The target is the peroxide stress protein YaaA from Actinomycetes, and the sequence used may represent just one domain of it.

Target sequence: MLIWLPPSEGKLAPTAGPALGPLSFPELSSARAEVAEALIRVSASPEAGKILGLGPKSVSEAAANLELWTGPCAPAAELYTGVLYANLLPYPAAFPTSTWIFSGLFGVVRPGDYLPNHRLSMNVSLPGLGPLATWWRDRLLPLLPEGETIVDARSGPYRRALPARSAHVIEVHPPAGVSHQAKAYRGQVARYLLERLPAEAGLAETLACLESVCELGPTKATAAGGSLTQVRAIRYSVSSEM

The site took in helical target residues, including E37, I40, R41, A44, V59, S60, A63, L66 and E67, along with loop residues such as S45, P46, P56, W69 and T70. The starting design was a 73-residue minibinder that faced this surface mainly with helices 1 and 3.

Starting binder: MIEEIRKLREKMRELIEEVVKLLEKLADPEDKNSNNEEYEELAKELEEVYEEYKKYRDKLQEKLRELKREFQQ

Predicted starting complex, target first:
């Protein structure tokens, strides 16, 4: 099974490290460069805050985008510090190899990939490219791991960037009534699976593991030969396992 | 050469700090209630600061390529 994660808005800016080099999924290098150059142009413009969806308190983060090619990089697993990632700590041994991290800037990366500090949501529309989720979809589709079991902990725009209709998808949702804790529960469920399952775990084995910490919805076949199962974390169940 | 790289990085940091201040002013709703003339002046200043930043960035990249060649010999 693969774990699919969103990026983190919260980041620990690297103060030392190599400049941006080769990343996982090298076939995306041309697409990444297109997004990076569009992002740099926007981030140096008077409209940066408006275009990037950043108010006066956060627009300073756009300045990091100006240094994408020259700034220091750190592993994505160290760069990302938001609530979802905090709930993965300490990272299970399977985390680096079983996890894909989606990004508005890079499309998809792995936890060990060296990334610069940056600010770009998948929910943005960039001049010349249009809505990023739609723009990435055509470019990410060739990477789709057909027939794989995917535990999808992504939020809406990142799901739209690569709908996995030919895979066996388990969508992870927070308990009803606590949507503001979605990132925490998604991190806890991801950690729970990574601690207990081998990389070869299929749909049935993964769902069986989740029975103690999630309410399982029905598994529904997709038109593309995959399946979708929605699961809802049980309130406090995954936290008490910590 | 190491001292030259340090000076370039320091200047780039100073210019990035100016970019941040300009972006904050341009995004602030209270500052946006200023006349169009003030907005246009801030936008022009941002363009000038960023063009200067790019000059130092290009010099830094050139110096880093020189350093890499030195270690490859």
């Amino acid at each position: 099974m693969l774990i699919w994660l969103p990026p983190s808005e919260g980041k620990l800016a690297p103060t030392a490290g190599p400049a941006l080099g080769p990343l996982s999924f090298p076939e995306l290098s041309s697409a990444r460069a297109e997004v990076a150059e569009a992002l740099i142009r926007v981030s140096a413009s008077p409209e940066a805050g408006k275009i990037l969806g950043l108010g006066p308190k956060s627009v300073s983060e756009a300045a990091a985008n100006l240094e994408l090619w020259t700034g220091p990089c750190a592993p994505a697993a160290e760069l990302y510090t938001g609530v979802l990632y905090a709930n993965l700590l300490p990272y299970p041994a399977a985390f680096p190899t079983s996890t894909w991290i989606f990004s508005g800037l890079f499309g998809v990366v792995r936890p060990g990939d060296y990334l610069p500090n940056h600010r770009l949501s998948m929910n943005v529309s960039l001049p010349g490219l249009g809505p990023l989720a739609t723009w990435w979809r055509d470019r990410l589709l060739p990477l789709l791991p057909e027939g794989e079991t995917i535990v999808d902990a992504r939020s809406g725009p990142y799901r739209r960037a690569l709908p996995a209709r030919s895979a066996h998808v388990i969508e992870v949702h927070p308990p009803a009534g606590v949507s503001h804790q979605a990132k925490a529960y998604r991190g806890q469920v991801a950690r729970y699976l990574l601690e207990r399952l081998p990389a070869e775990a299929g749909l049935a084995e993964t769902l069986a593991c989740l029975e103690s910490v999630c309410e399982l919805g029905p598994t529904k076949a997709t038109a593309a030969g995959g399946s979708l199962t929605q699961v809802r974390a049980i309130r406090y169940s995954v936290s008490s396992e910590m | 050469m190491i001292e030259e790289i340090r000076k370039l990085r320091e200047k780039m940091r100073e210019l990035i700090e100016e970019v941040v201040k300009l972006l904050e002013k341009l995004a602030d709703p209270e500052d946006k209630n200023s006349n169009n003339e003030e907005y246009e002046e801030l936008a022009k200043e941002l363009e000038e600061v960023y063009e200067e930043y790019k000059k130092y960035r290009d010099k830094l990249q050139e110096k880093l390529r020189e350093l890499k060649r030195e270690f490859q010999q």

Every structure and binding effect described here was computed, and none was measured. Each variant was built on, and compared with, the baseline, meaning the best design up to that point.

## Variant 1

The binder with V19→M/P29→V was predicted to be a weaker hit than the baseline. M19 in helix 1 only grazed target A44 and L66, while V29 in helix 2 lost the proline's contact with target P56. The pose shifted: binder M12 and R13 reached target T70, but binder V20, L26 and A27 came away from target S60, P46 and P56, respectively. The new contacts apparently did not repay those losses.

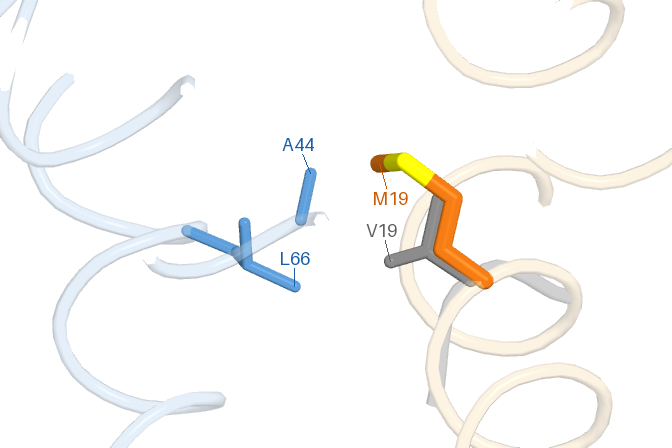
V19→M near target A44 and L66, with the old binder laid onto the new pose; close-ups show old side chains in gray, new ones in orange and target residues in blue. These views use one predicted model apiece and draw its polar contacts as dashes; some don't hold up in repeat predictions, and the text doesn't count them.

## Variant 2

Per the model, L23→M/Y39→K/A43→G probably lowered affinity sharply. M23 kept the leucine's contact with target V59 and added target A62 and A63. In helix 3, however, K39 lost the tyrosine's faint contact with target P46 and E47, G43 scarcely reached target P46, and binder L46 stopped packing against that proline. Thinner cover over it may have outweighed the methionine's longer reach.

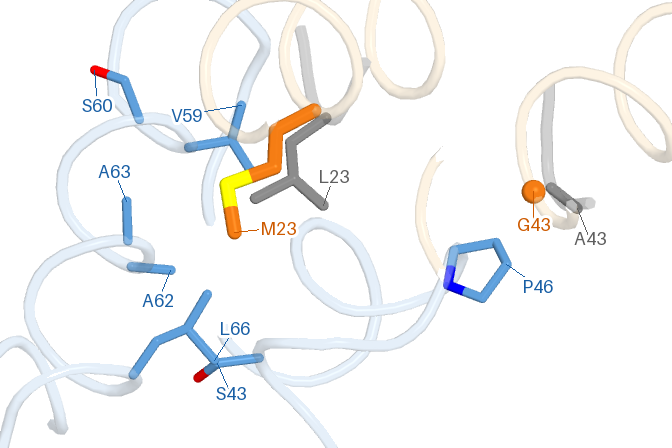
L23→M and A43→G with target P46, V59, A62 and A63.

## Variant 3

Variant L26→Q/L46→A was classed as strongly affinity-lowering in the prediction, and no reliable pose emerged. Binder L26 in helix 1 had rested on target P46, and binder L46 in helix 3 had covered target A44, S45 and P46. Making one leucine polar and shortening the other probably stripped nonpolar cover from the same patch.

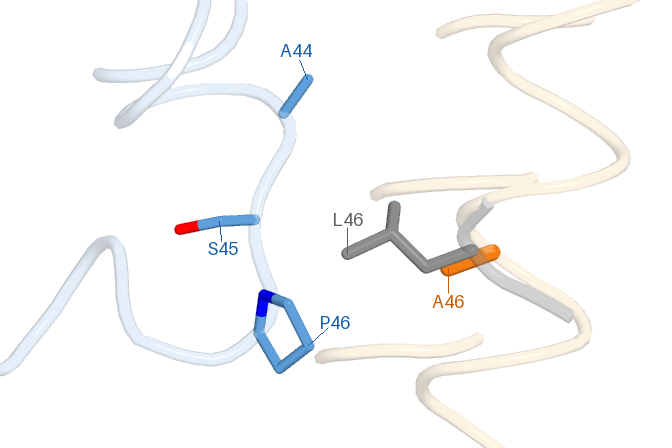
L46→A laid onto the baseline pose, beside target A44, S45 and P46.

## Variant 4

The binder with L23→I/L46→M was a far weaker predicted hit than the baseline and could not be placed with confidence. The leucines had met target V59 and the target's A44–P46 stretch, respectively. Both replacements were hydrophobic and similar in size to leucine, which suggests that shape mattered at one or both positions.

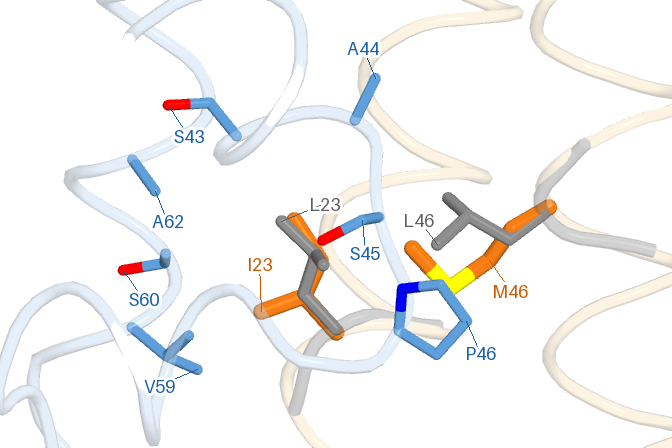
L23→I and L46→M laid onto the baseline pose, near target A44, P46 and V59.

## Variant 5

According to the model, E24→D/L26→F probably cost much of the affinity, leaving the binding mode uncertain. Binder E24 had only brushed target P56, V59 and S60, whereas binder L26 had packed against target P46. An aromatic ring may have been too bulky there, although aspartate also favors a helix less than glutamate does.

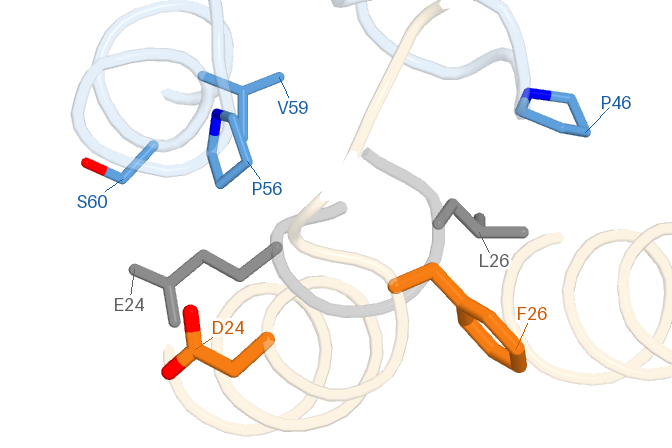
E24→D and L26→F laid onto the baseline pose, near target P46, P56, V59 and S60.

## Variant 6

Variant L46→F/Y50→R was predicted to be strongly affinity-lowering and had no dependable pose. Binder L46 had fitted against target A44 through P46, and binder Y50, a helical turn away, against target A44 and L66. A rigid ring at the first position and a charge at the second could each have disrupted this largely nonpolar contact.

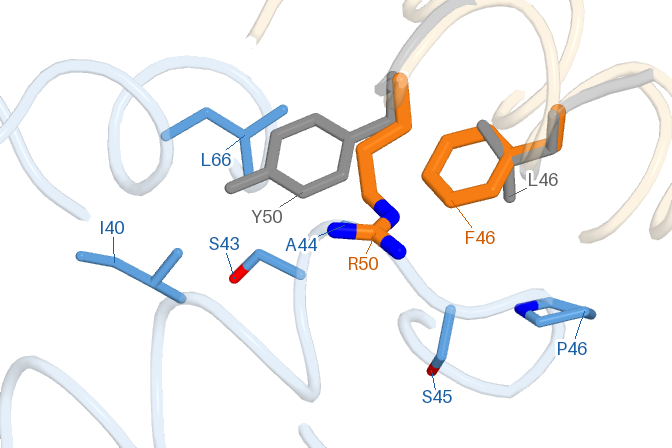
L46→F and Y50→R laid onto the baseline pose, near target A44, S45, P46 and L66.

## Variant 7

With Y53→R/Q61→V, the binder was a much weaker hit in the calculation, which settled on no convincing complex. In helix 3, Y53 had hydrogen-bonded to target E67 and Q61 had lain against target T70. Arginine could in principle pair with that glutamate, but any such benefit apparently failed to offset losing the ring or adding a β-branched valine to the helix.

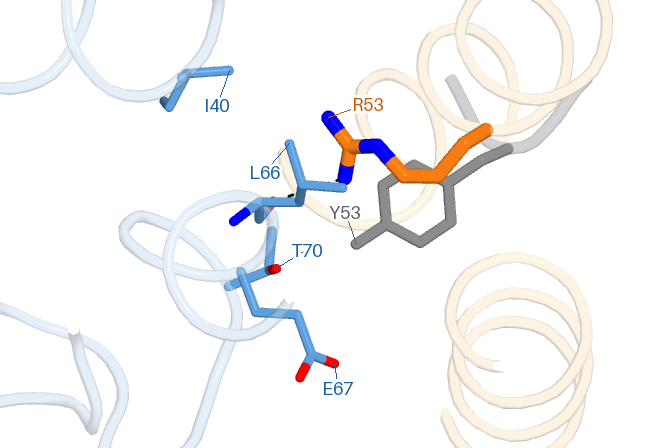
Y53→R with target I40, L66, E67 and T70.

## Variant 8

Per the model, V20→I/E24→N/K54→L probably boosted affinity. I20 in helix 1 retained the valine's contact with target S60 and extended to target A63, plausibly filling space with its extra carbon. N24 remained at the fringe of target P56, V59 and S60, and position 54 in helix 3 had no lasting target contact before or after.

Elsewhere, binder V19 settled against target L66, binder Y50 traded target L66 for R41, and binder Y53 gained target I40, while binder Q61 loosened from target T70. No edit could be credited alone, and all three were carried into the new baseline.

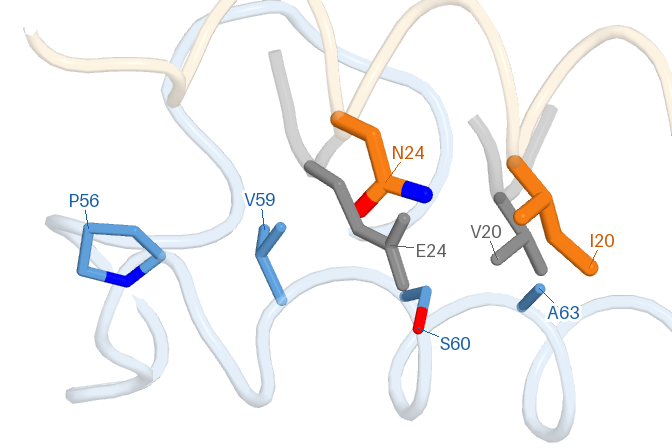
V20→I and E24→N with target P56, V59, S60 and A63.

## Variant 9

Variant I20→E/Y39→M was computed to be severely affinity-lowering, without a trustworthy pose. Binder I20 had packed against target S60 and A63, while binder Y39 had hardly reached target P46. The glutamate was the likelier cause, since it would put a carboxylate against small residues with no countercharge.

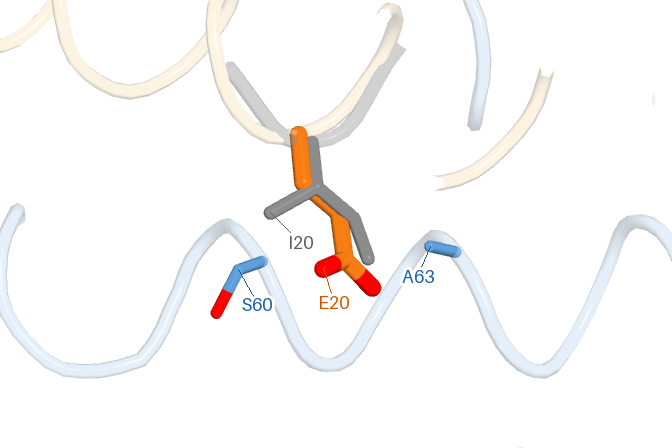
I20→E laid onto the baseline pose, beside target S60 and A63.

## Variant 10

The binder with N24→D/Y53→M was predicted to be a far weaker hit, and its placement was unresolved. Binder N24 had been peripheral, but binder Y53 had packed against target I40 and L66 and hydrogen-bonded to the latter's backbone. Methionine could supply neither the flat ring nor the hydroxyl. Aspartate at binder position 24 had also appeared in variant 5, so it remained a suspect too.

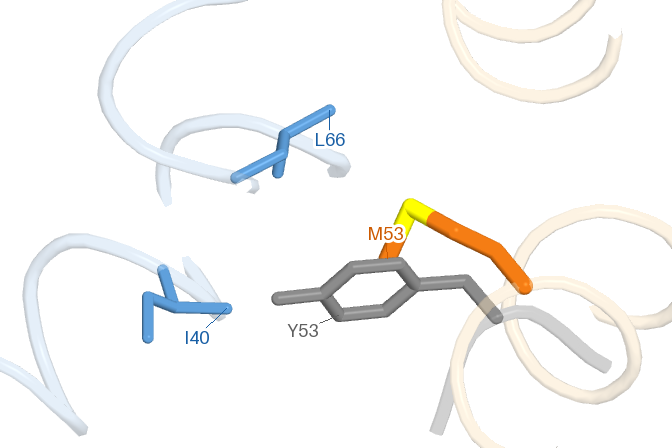
Y53→M with target I40 and L66.

## Variant 11

In the model, Y39→D/R57→E probably reduced affinity greatly, and no credible pose was found. Binder Y39 had been marginal at target P46, but R57 in helix 3 had formed a salt bridge with target E37 and lain against target W69. Reversing its charge would set two carboxylates side by side, a plausible source of the loss.

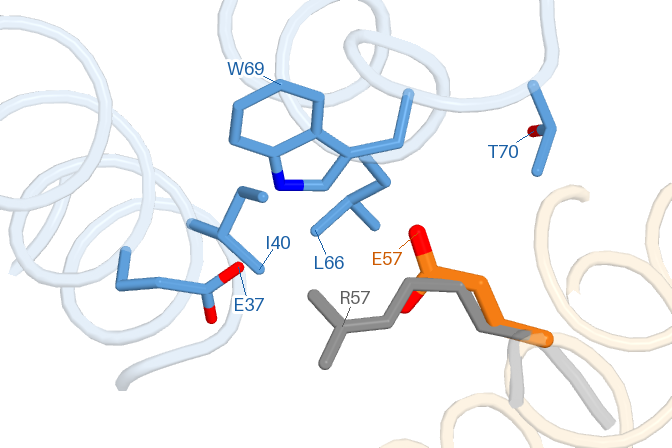
R57→E laid onto the baseline pose, near target E37 and W69.

## Variant 12

Variant M12→Q/I20→L/A43→L was rated strongly affinity-lowering by the prediction, with no well-defined complex. Binder M12 had skimmed target L66 and T70, binder I20 had sat on target S60 and A63, and binder A43 had met target P46. Leucine might have fitted poorly in the isoleucine's place or overfilled the alanine's; the variant could not separate these effects.

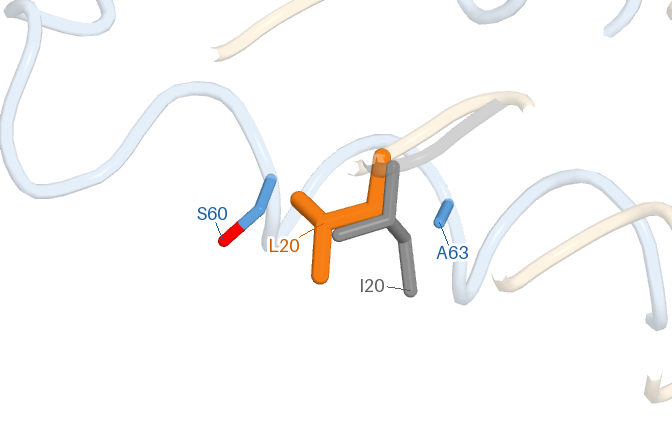
I20→L laid onto the baseline pose, beside target S60 and A63.

## Variant 13

The binder carrying I16→L/A27→W/Y39→I was a much weaker predicted hit and lacked a reliable pose. In helix 1, I16 had packed against target L66 and E67, and A27 against target P56 and V59; binder Y39 had contributed little direct contact. Tryptophan was the most obvious difficulty, since a gap suited to a methyl group would be unlikely to hold an indole.

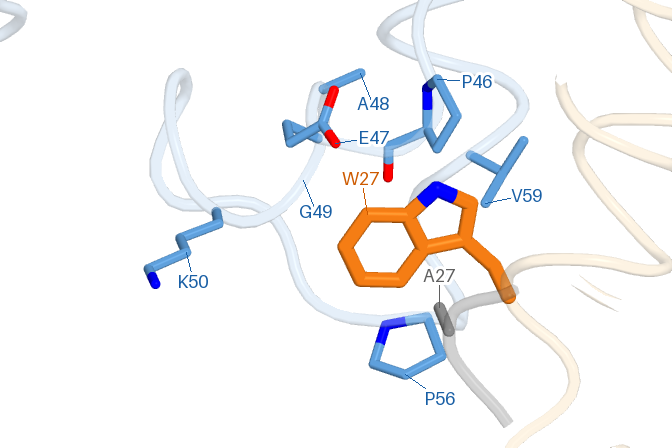
A27→W with target P46, P56, V59 and nearby residues.

## Variant 14

Per the model, N35→D/Y50→L probably lowered affinity. Binder position 35, in a loop, made no stable target contact with either side chain. L50 kept the tyrosine's contact with target A44 but lost target R41, which formed a salt bridge with binder E51 instead. Binder Y53 also left target I40, and binder R57 and Q61 left target W69. The larger ring may have helped seat this stretch of helix 3.

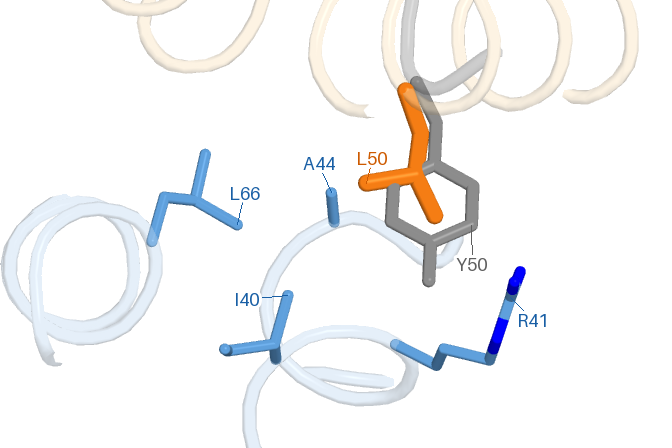
Y50→L with target I40, R41, A44 and L66.

## Variant 15

Variant L23→D/N24→Q/L46→Y was predicted to be heavily affinity-lowering, with no clear binding mode. Binder N24 had made only glancing contacts, but the leucines had covered target V59 and target A44 through P46. Aspartate would put a charge against the valine, and tyrosine was another departure from the leucine shape that seemed to suit binder position 46.

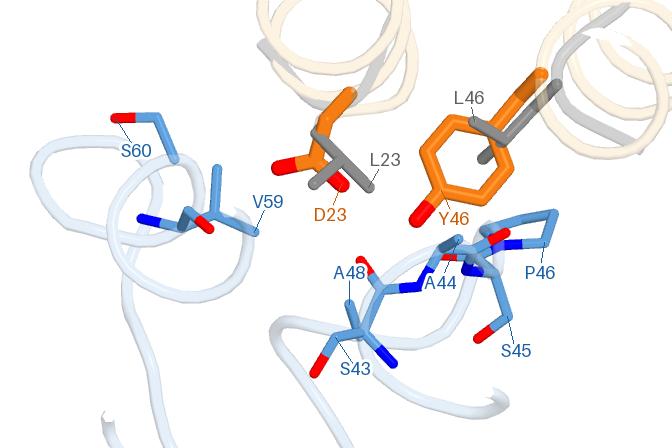
L23→D and L46→Y laid onto the baseline pose, near target A44, S45, P46 and V59.

## Variant 16

The binder with D58→R/L64→M was predicted to be a stronger hit than the baseline. Neither original helix 3 residue had held a target contact, and R58 made none either. M64 packed against target T70, while binder Q61 gave up a contact with target W69. The long, flexible methionine may have extended the interface, though an indirect effect of the charge reversal could not be excluded. Both edits joined the baseline.

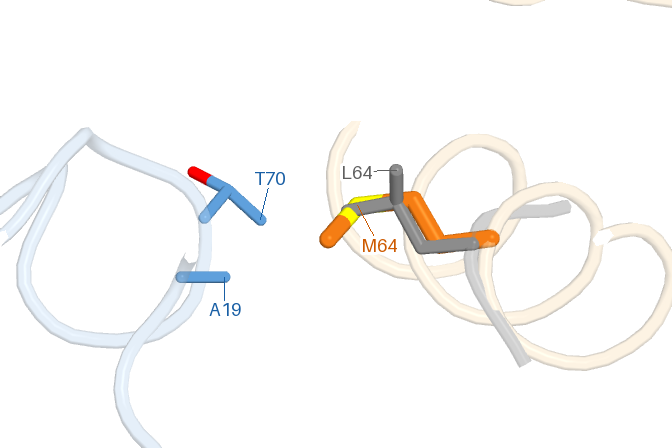
L64→M with target A19 and T70.

## Variant 17

By the model's estimate, V19→M/R65→A probably weakened binding. Binder position 65 had no persistent target contact either way. Binder V19 had packed against target L66, whereas M19 only grazed target A44 and L66. Binder I20 moved from target S60 to V59 and binder L23 gained target A44 and S45, but binder A27 and A43 lost target V59 and P46, respectively. Together with variant 1, this suggested that methionine at position 19 displaced helix 1.

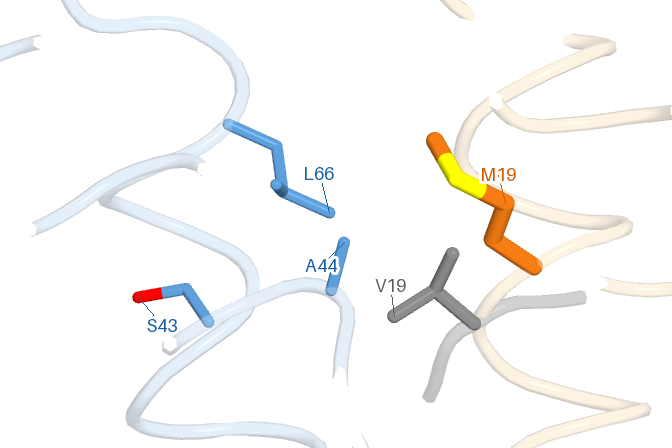
V19→M with target S43, A44 and L66.

## Variant 18

Variant M1→L/A43→L/Q61→I was classed as strongly affinity-lowering in the prediction, and its pose was uncertain. The binder's terminal M1 had made no steady contact, and binder Q61 had only skirted target W69 and T70. Binder A43 had packed directly on target P46, so crowding by leucine was the simplest inference, consistent with variant 12.

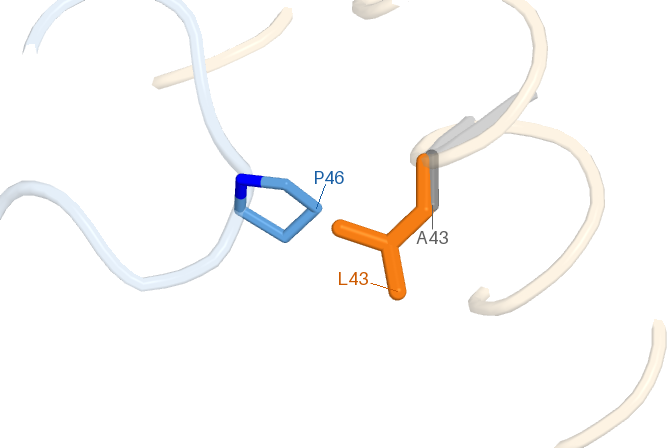
A43→L laid onto the baseline pose, beside target P46.

## The resulting design

The best design overall was variant 16, which carried V20→I/E24→N/K54→L/D58→R/L64→M. It was predicted to bind far better than the starting design, with a confidently modelled interface.

Final binder: MIEEIRKLREKMRELIEEVIKLLNKLADPEDKNSNNEEYEELAKELEEVYEEYLKYRRKLQEKMRELKREFQQ

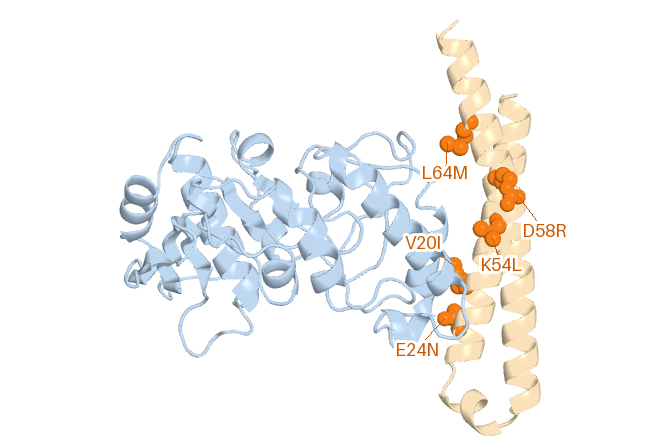
The whole final complex, with the target in pale blue, the binder in pale orange and side chains that differ from the start as orange spheres.

## What the predictions favored

Because edits always came in groups, preferences at single positions remained inferences. Along binder helix 1, the predictions favored closely fitted aliphatic side chains: I16 and V19 on target L66, I20 on target S60 and A63, and L23 on target V59. Binder A27 and P29 offered compact surfaces to target P56. Target P46 was covered by binder L26, A43 and L46, and every variant that altered one of these fared far worse.

Further along helix 3, the favored chemistry was aromatic or charged. Binder Y50 lay against target R41 and A44, binder Y53 combined packing on target I40 and L66 with a backbone hydrogen bond, and binder R57 paired with target E37 beside W69. At the edge of the site, binder L60 and M64 packed on target T70, while binder R9 hydrogen-bonded to its backbone.

The predictions argued against acidic residues at binder positions 20, 23 and 57, bulk at 27 and 43, glycine at 43, methionine at 19, and removing either tyrosine at 50 or 53. Even swaps between similar hydrophobic residues often accompanied large predicted losses. The favored designs kept the fit around target P46 intact and added modest nonpolar contact at target A63 and T70.